# A nanobody against a Colwellia response regulator receiver protein

The binder covered a patch of the target, a response regulator receiver protein from Colwellia, where a largely hydrophobic helical surface met loops bearing aspartates and small residues. All structures and binding effects described here were computed, not measured.

Target: MIKVMLVDDSPVILSVIESIIRTEVKHDIELLPFLDPSLAKEKFLNISPDFVITDIDMPNVSGFELIEYIKSVASIPILAMSGSSFDDNCTDTILHCSTLYGADHKILKSELSEKFSELVTEIITTL

Starting nanobody: EVQLVESGGGLVQAGGSLRLSCVASGIDLSLYEMAWYRQPPGNERDWVATIFLEYLVYADSVKGRFTVSRDNAKNTLYLQMNSLEPEDTATYYCWDHDHRIWGQGTLVTVSS

Predicted starting complex, target first:
């Protein structure tokens, strides 16, 4: 059983990702969804997940702050998600910034239905 | 630079229909999680419906009566509202979850 921490402040995104994992990913996954990145950060050590998927566009505690924290206390893969590539000055920079802050992988939310299951399967296979 | 502009609100009798529009500028709305919210007079904003990629999700209070859709060529989000009830009276807002941007709202008044 692979523990996956999933952080996004959209219940719709959490449901979409759960559905993709359930229907398209063959591995046995315990998905632990969090709407609140502060709570995810607080619970991280107790959960001790094998893999983290986090949005980087969240209010209050940014995904960058969560990624930096996780990398300071653990050596596990982090997949960063971003919903926006609209503002070339911000969106492309945000996704690049998640890589600079230590995220191991990245995906645009517009790519979830096409690319998510293959990317997640690849990450899990190399754990 | 990202703007959302709602239109199509107005006065309608109970049982009637309206279609609301939300025109986006500065973004391609087909890439993002877009939603309709409504704020009844004197109350907080309530979630109505969300569209993200091919996924459509509705609040229980509007299922079967409201339909969210979009026209990518016009960069426009729609809310088709049928079988309107006086309880549907509210200012309706378009929301871009990914950019955290609200439209200015369009008022819908349903008279009995």
């Amino acid at each position: 059983m692979i523990k996956v921490m999933l952080v996004d402040d959209s219940p719709v995104i959490l449901s979409v990702i759960e559905s993709i994992i359930r229907t398209e990913v063959k591995h046995d996954i315990e998905l632990l969804p969090f709407l609140d990145p502060s709570l995810a950060k607080e619970k991280f050590l107790n959960i001790s997940p094998d893999f983290v998927i986090t949005d980087i566009d969240m209010p209050n505690v940014s995904g960058f702050e969560l990624i930096e924290y996780i990398k300071s206390v653990a050596s596990i893969p982090i997949l960063a998600m971003s919903g926006s590539s609209f503002d070339d000055n911000c969106t492309d920079t945000i996704l690049h910034c998640s890589t600079l802050y230590g995220a191991d992988h990245k995906i645009l939310k517009s790519e979830l239905s096409e690319k998510f299951s293959e990317l997640v399967t690849e990450i899990i296979t190399t754990l | 630079e990202v703007q959302l502009v709602e239109s199509g609100g107005g006065l309608v009798q109970a049982g009637g229909s309206l279609r609301l529009s939300c025109v986006a500028s500065g973004i391609d709305l087909s890439l993002y999680e877009m939603a309709w919210y409504r704020q009844p007079p004197g109350n907080e904003r309530d979630w109505v419906a969300t569209i993200f990629l091919e996924y459509l999700v509705y609040a229980d209070s509007v299922k079967g009566r409201f339909t969210v859709s979009r026209d990518n060529a016009k960069n426009t989000l729609y809310l088709q509202m049928n079988s309107l009830e006086p309880e549907d009276t509210a200012t309706y807002y378009c929301w871009d979850h990914d950019h955290r941007i609200w439209g200015q709202g369009t008022l819908v008044t349903v008279s009995s």

Residues were numbered sequentially along each chain, not by an antibody scheme. Every replacement was made in the template, the best binder design so far, which at first was the starting nanobody.

## Trial 1

The G26S/H97Y variant was predicted to associate with the target far less readily than the template did. In CDR1, G26 had only grazed target F86, while H97 in CDR3 had hydrogen-bonded to target D9 and packed against D9 and S10. The variant had no reliable pose, so neither replacement could be singled out.

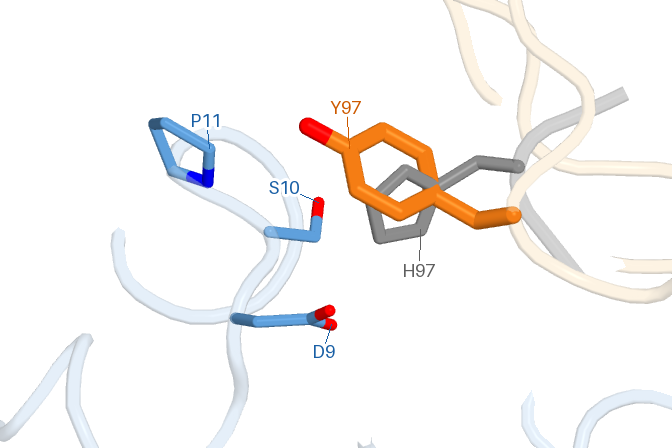
H97Y near target D9, S10 and P11, with the old side chain gray, the new one orange and target residues blue. Only one of the repeated predictions is pictured each time, with dashes for its possible hydrogen bonds; only those that persist from model to model count as bonds in the text.

## Trial 2

When I27T/F52M/Y55I was introduced, predicted binding declined sharply. I27 had rested on target F86. In CDR2, F52 had lain against target I13, V16, K109 and L112, and Y55 against V16. No dependable complex emerged, perhaps because two aromatic rings left the helical surface at once.

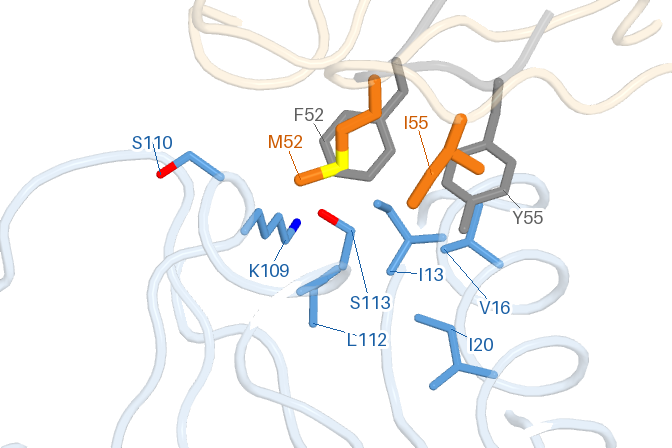
F52M and Y55I with target I13, V16, I20, K109 and L112.

## Trial 3

T50R/L53F/R100A greatly diminished predicted binding. T50 and L53 in CDR2 had touched target V12 and S110, respectively. R100 in CDR3 had formed a salt bridge with target D9, hydrogen-bonded to the D57 backbone and packed against P59. The variant could not be placed with confidence; a long, charged arginine beside target V12 was one possible cause.

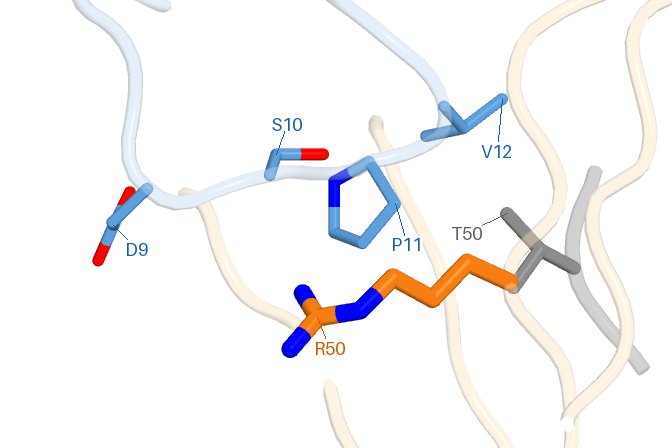
T50R with target D9, S10, P11 and V12.

## Trial 4

With Y55W in place, the target was predicted to be engaged worse than by the template. The larger ring kept the contact with target V16 and reached S113, and binder E33 gained target V12. However, binder F52 lost target L112, and binder D98 came close to the like-charged target D57. These shifts may have outweighed the added packing.

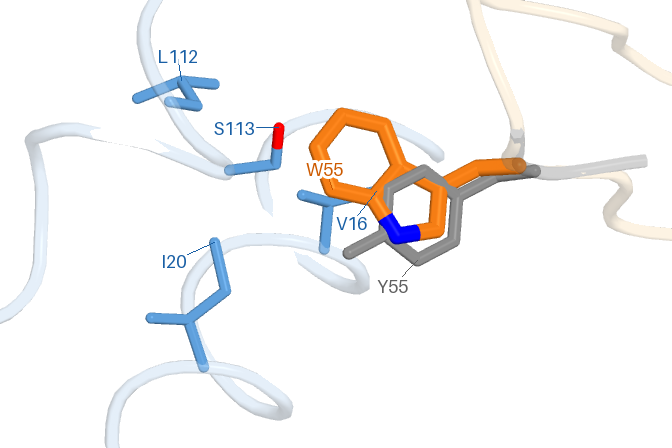
Y55W with target V16, I20, L112 and S113.

## Trial 5

The L31F/E33D/H99Q variant was expected to engage the target far less strongly than the template did. In CDR1, L31 had packed against target S110 and E33 had hydrogen-bonded to S10; H99 in CDR3 had leaned on target F86. A shorter aspartate might not have reached that hydrogen bond, but no trustworthy pose was available to show it.

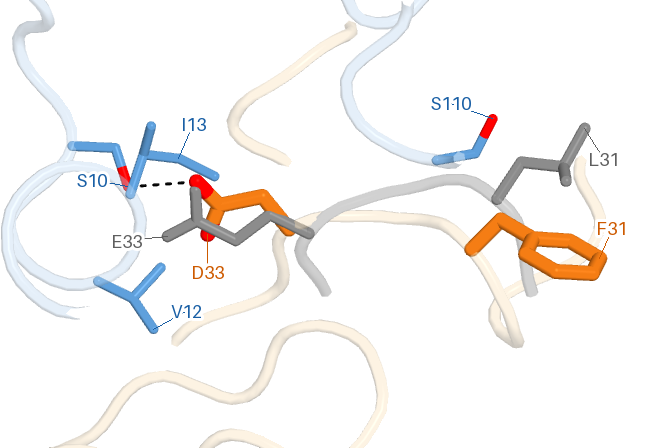
E33D and L31F with target S10, V12, I13 and S110.

## Trial 6

F52W/H97L severely impaired predicted binding and left no credible pose. Tryptophan may have been too bulky for the site of F52 between the target helices, and leucine's side chain could not reproduce the hydrogen bond from H97 to target D9.

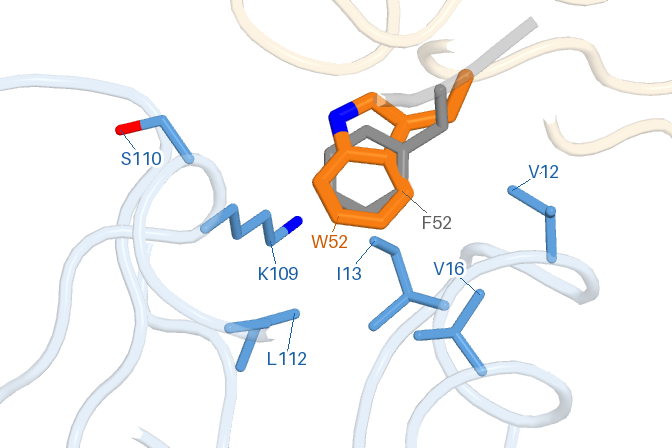
F52W with target I13, V16, K109 and L112.

## Trial 7

The Y55F/R100K variant was predicted to associate much less readily than the template. Y55, on target V16, lost its hydroxyl, while R100 lost the guanidinium suited to bonding with both target D9 and the D57 backbone. Both changes were conservative, yet the binder's position became uncertain.

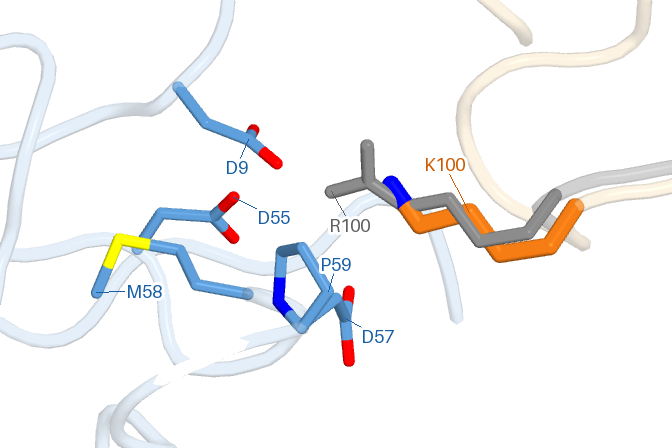
R100K with target D9, D57, M58 and P59.

## Trial 8

When E54K/D98L was introduced, predicted binding improved. Position 54 in CDR2 only brushed target S113 with either side chain. In CDR3, D98 had scarcely touched target G83 and K109, whereas L98 packed against D57, G83 and S84. Exchanging an acid for a nonpolar group beside acidic loops plausibly helped, though the two replacements were not separated. Both entered the template.

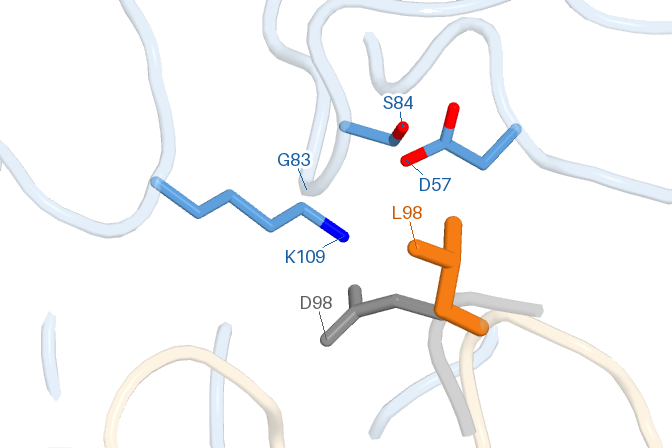
D98L with target D57, G83, S84 and K109.

## Trial 9

Y55R/V57Y/L98N strongly diminished predicted binding. In this template, Y55 had covered target V16 and S113, binder V57 in CDR2 had met target V12, and L98 had lain against the loops. All three became more polar, which may have suited these packing contacts poorly; no reliable pose was found.

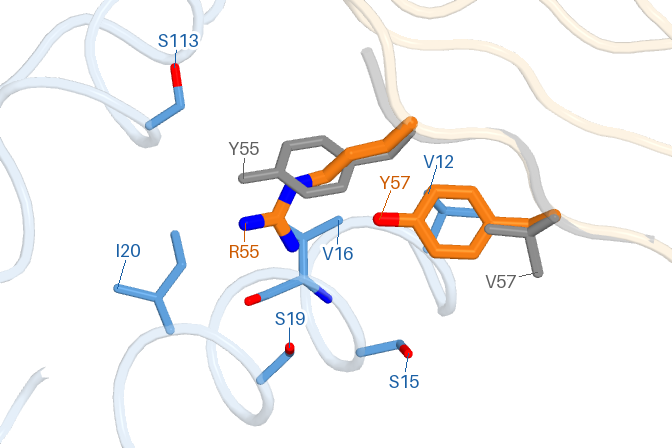
Y55R and V57Y, overlaid on the template's pose, with target V12, S15, V16 and S113.

## Trial 10

With F52L/V57M/L98T in place, modelled engagement was far worse than the template's. The replacements removed the ring lying on target I13, K109 and L112, put a flexible chain beside V12, and shortened the side chain against D57, G83 and S84. Lost packing was a plausible cause, but the pose was too uncertain to check.

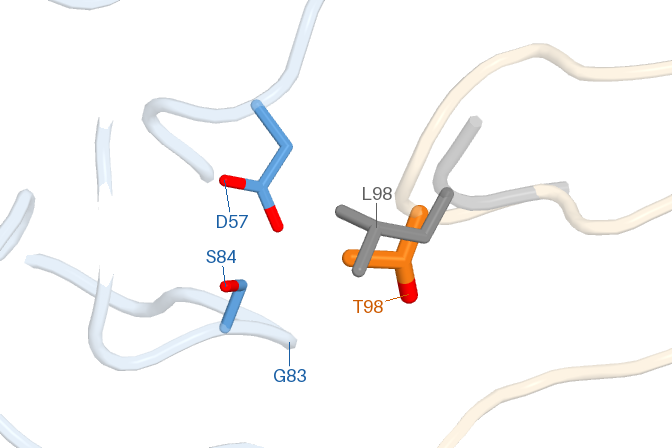
L98T with target D57, G83 and S84.

## Trial 11

The Y32L/R100Y variant was predicted to engage the target much less strongly than the template did. Y32 in CDR1 had made only glancing contact with target G83, while R100 had paired with D9 and packed against P59. Tyrosine removed a positive charge near the target's aspartates, which may have contributed. No dependable complex resulted.

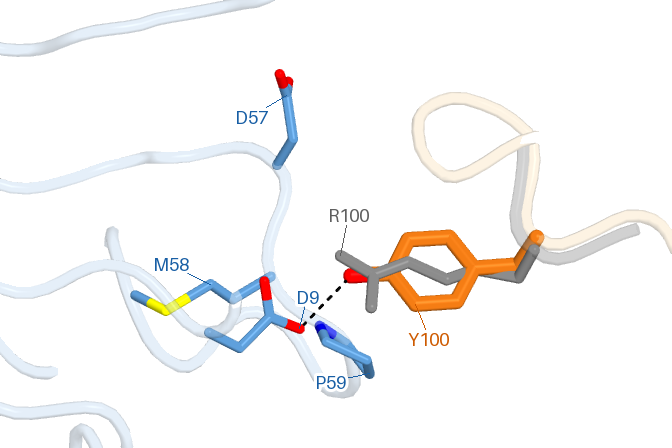
R100Y with target D9, D57, M58 and P59.

## Trial 12

Introduced alone, H97R impaired predicted binding. Histidine had hydrogen-bonded to target D9 and packed against D9 and S10. Arginine formed a salt bridge with D9, hydrogen-bonded to its backbone and still touched S10. These favorable-looking contacts did not explain the decline.

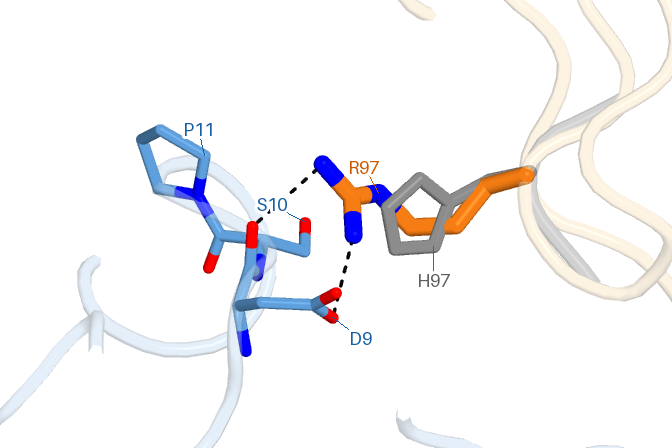
H97R with target D9, S10 and P11.

## Trial 13

The Y55W/V57F/H97R variant was predicted to associate more readily than the template. W55 added target I20 to tyrosine's contacts with V16 and S113. F57 spread over target V12, S15 and V16, where valine had reached only V12, and R97 again formed its salt bridge with D9. Elsewhere, binder L31, E33 and F52 picked up target S110, V12 and V16, respectively, while R100 lost P59.

Y55W and H97R had each fared worse alone, the former in the starting design, so their effects apparently depended on context. Neighboring rings may have covered the helix better together, but V57F was never isolated. All three were carried forward.

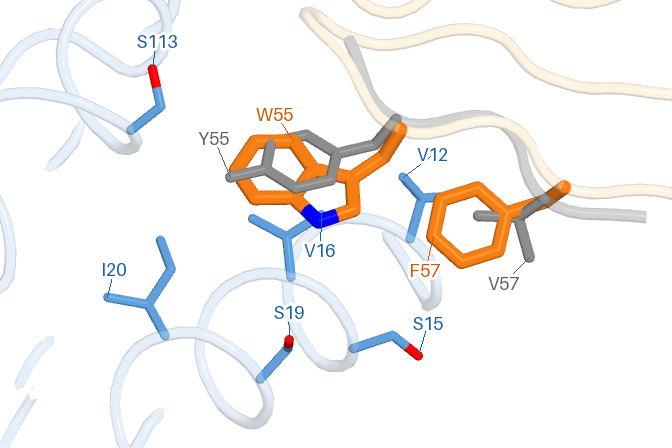
Y55W and V57F with target V12, S15, V16, I20 and S113.

## Trial 14

When R100K was introduced, predicted binding improved. R100 had formed a salt bridge with target D9, whereas K100 made no lasting contact, so the contacts did not account for the gain. R97 may have made a second partner for D9 unnecessary, a support absent in trial 7, where R100K also came with Y55F. K100 joined the template.

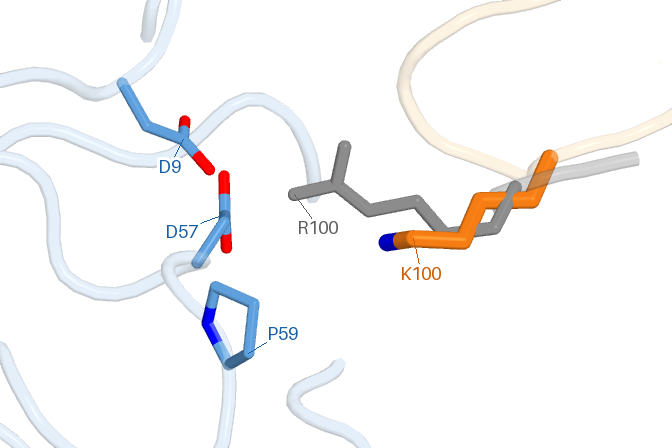
R100K with target D9, D57 and P59.

## Trial 15

E33W/F57W greatly diminished predicted binding. E33 had hydrogen-bonded to target S10 and touched V12, and F57 had covered V12, S15 and V16. Two tryptophans may have crowded the space around target V12, although no credible pose confirmed this.

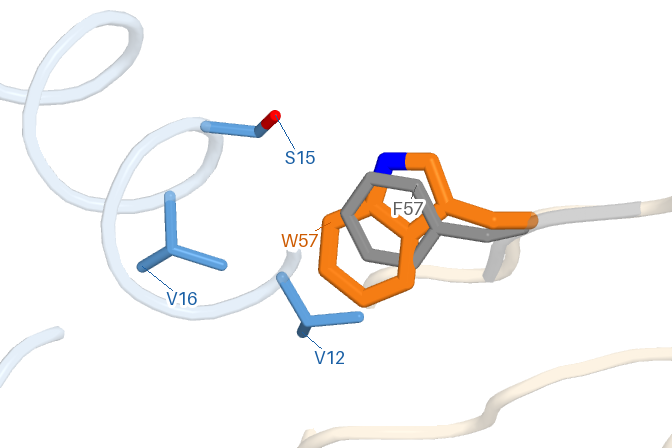
F57W, overlaid on the template's pose, with target V12, S15 and V16.

## Trial 16

With F52Y in place, the target was predicted to be engaged far worse than by the template, and the binder could not be reliably positioned. F52 had nestled among target V12, I13, V16, K109 and L112. The only addition was a hydroxyl, which suggested that this mostly nonpolar site had no room or no partner for it.

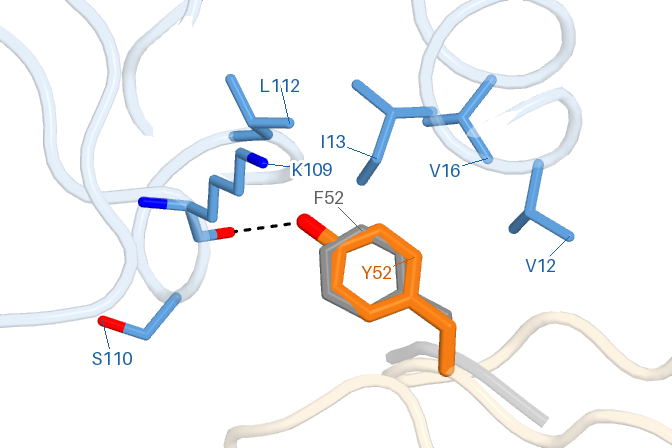
F52Y with target V12, I13, V16, K109 and L112.

## What the target wanted

The best design came from trial 14 and carried E54K/Y55W/V57F/H97R/D98L/R100K. Its predicted binding was far better than that of the starting nanobody, with moderate confidence in the modelled interface.

Final nanobody: EVQLVESGGGLVQAGGSLRLSCVASGIDLSLYEMAWYRQPPGNERDWVATIFLKWLFYADSVKGRFTVSRDNAKNTLYLQMNSLEPEDTATYYCWDRLHKIWGQGTLVTVSS

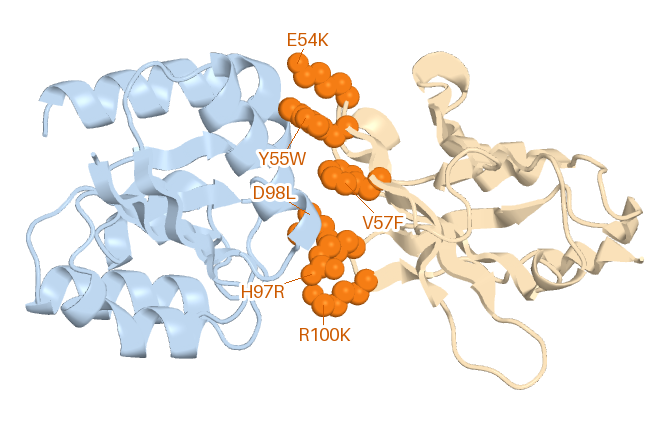
The whole final complex, with the target pale blue, the binder pale orange and side chains that differ from the start as orange spheres.

The predictions favored aromatic CDR2 side chains on the target helices: phenylalanine at binder position 52, and W55 together with F57 across target V12, S15, V16, I20 and S113. Binder T50 added packing on target V12, and L31 and L53 on target S110. At the loops, they favored binder E33 hydrogen-bonded to target S10, R97 paired with D9 in the company of those rings, and nonpolar L98 against D57, G83 and S84. With R97 present, lysine was preferred to arginine at binder position 100.

The clearest thing to avoid was replacing binder F52, since every variant that did so fared far worse, including tyrosine alone. More tentatively, because these replacements came in groups, the predictions argued against polar side chains at binder position 98, arginine at 50 or 55, and tryptophans at 33 and 57.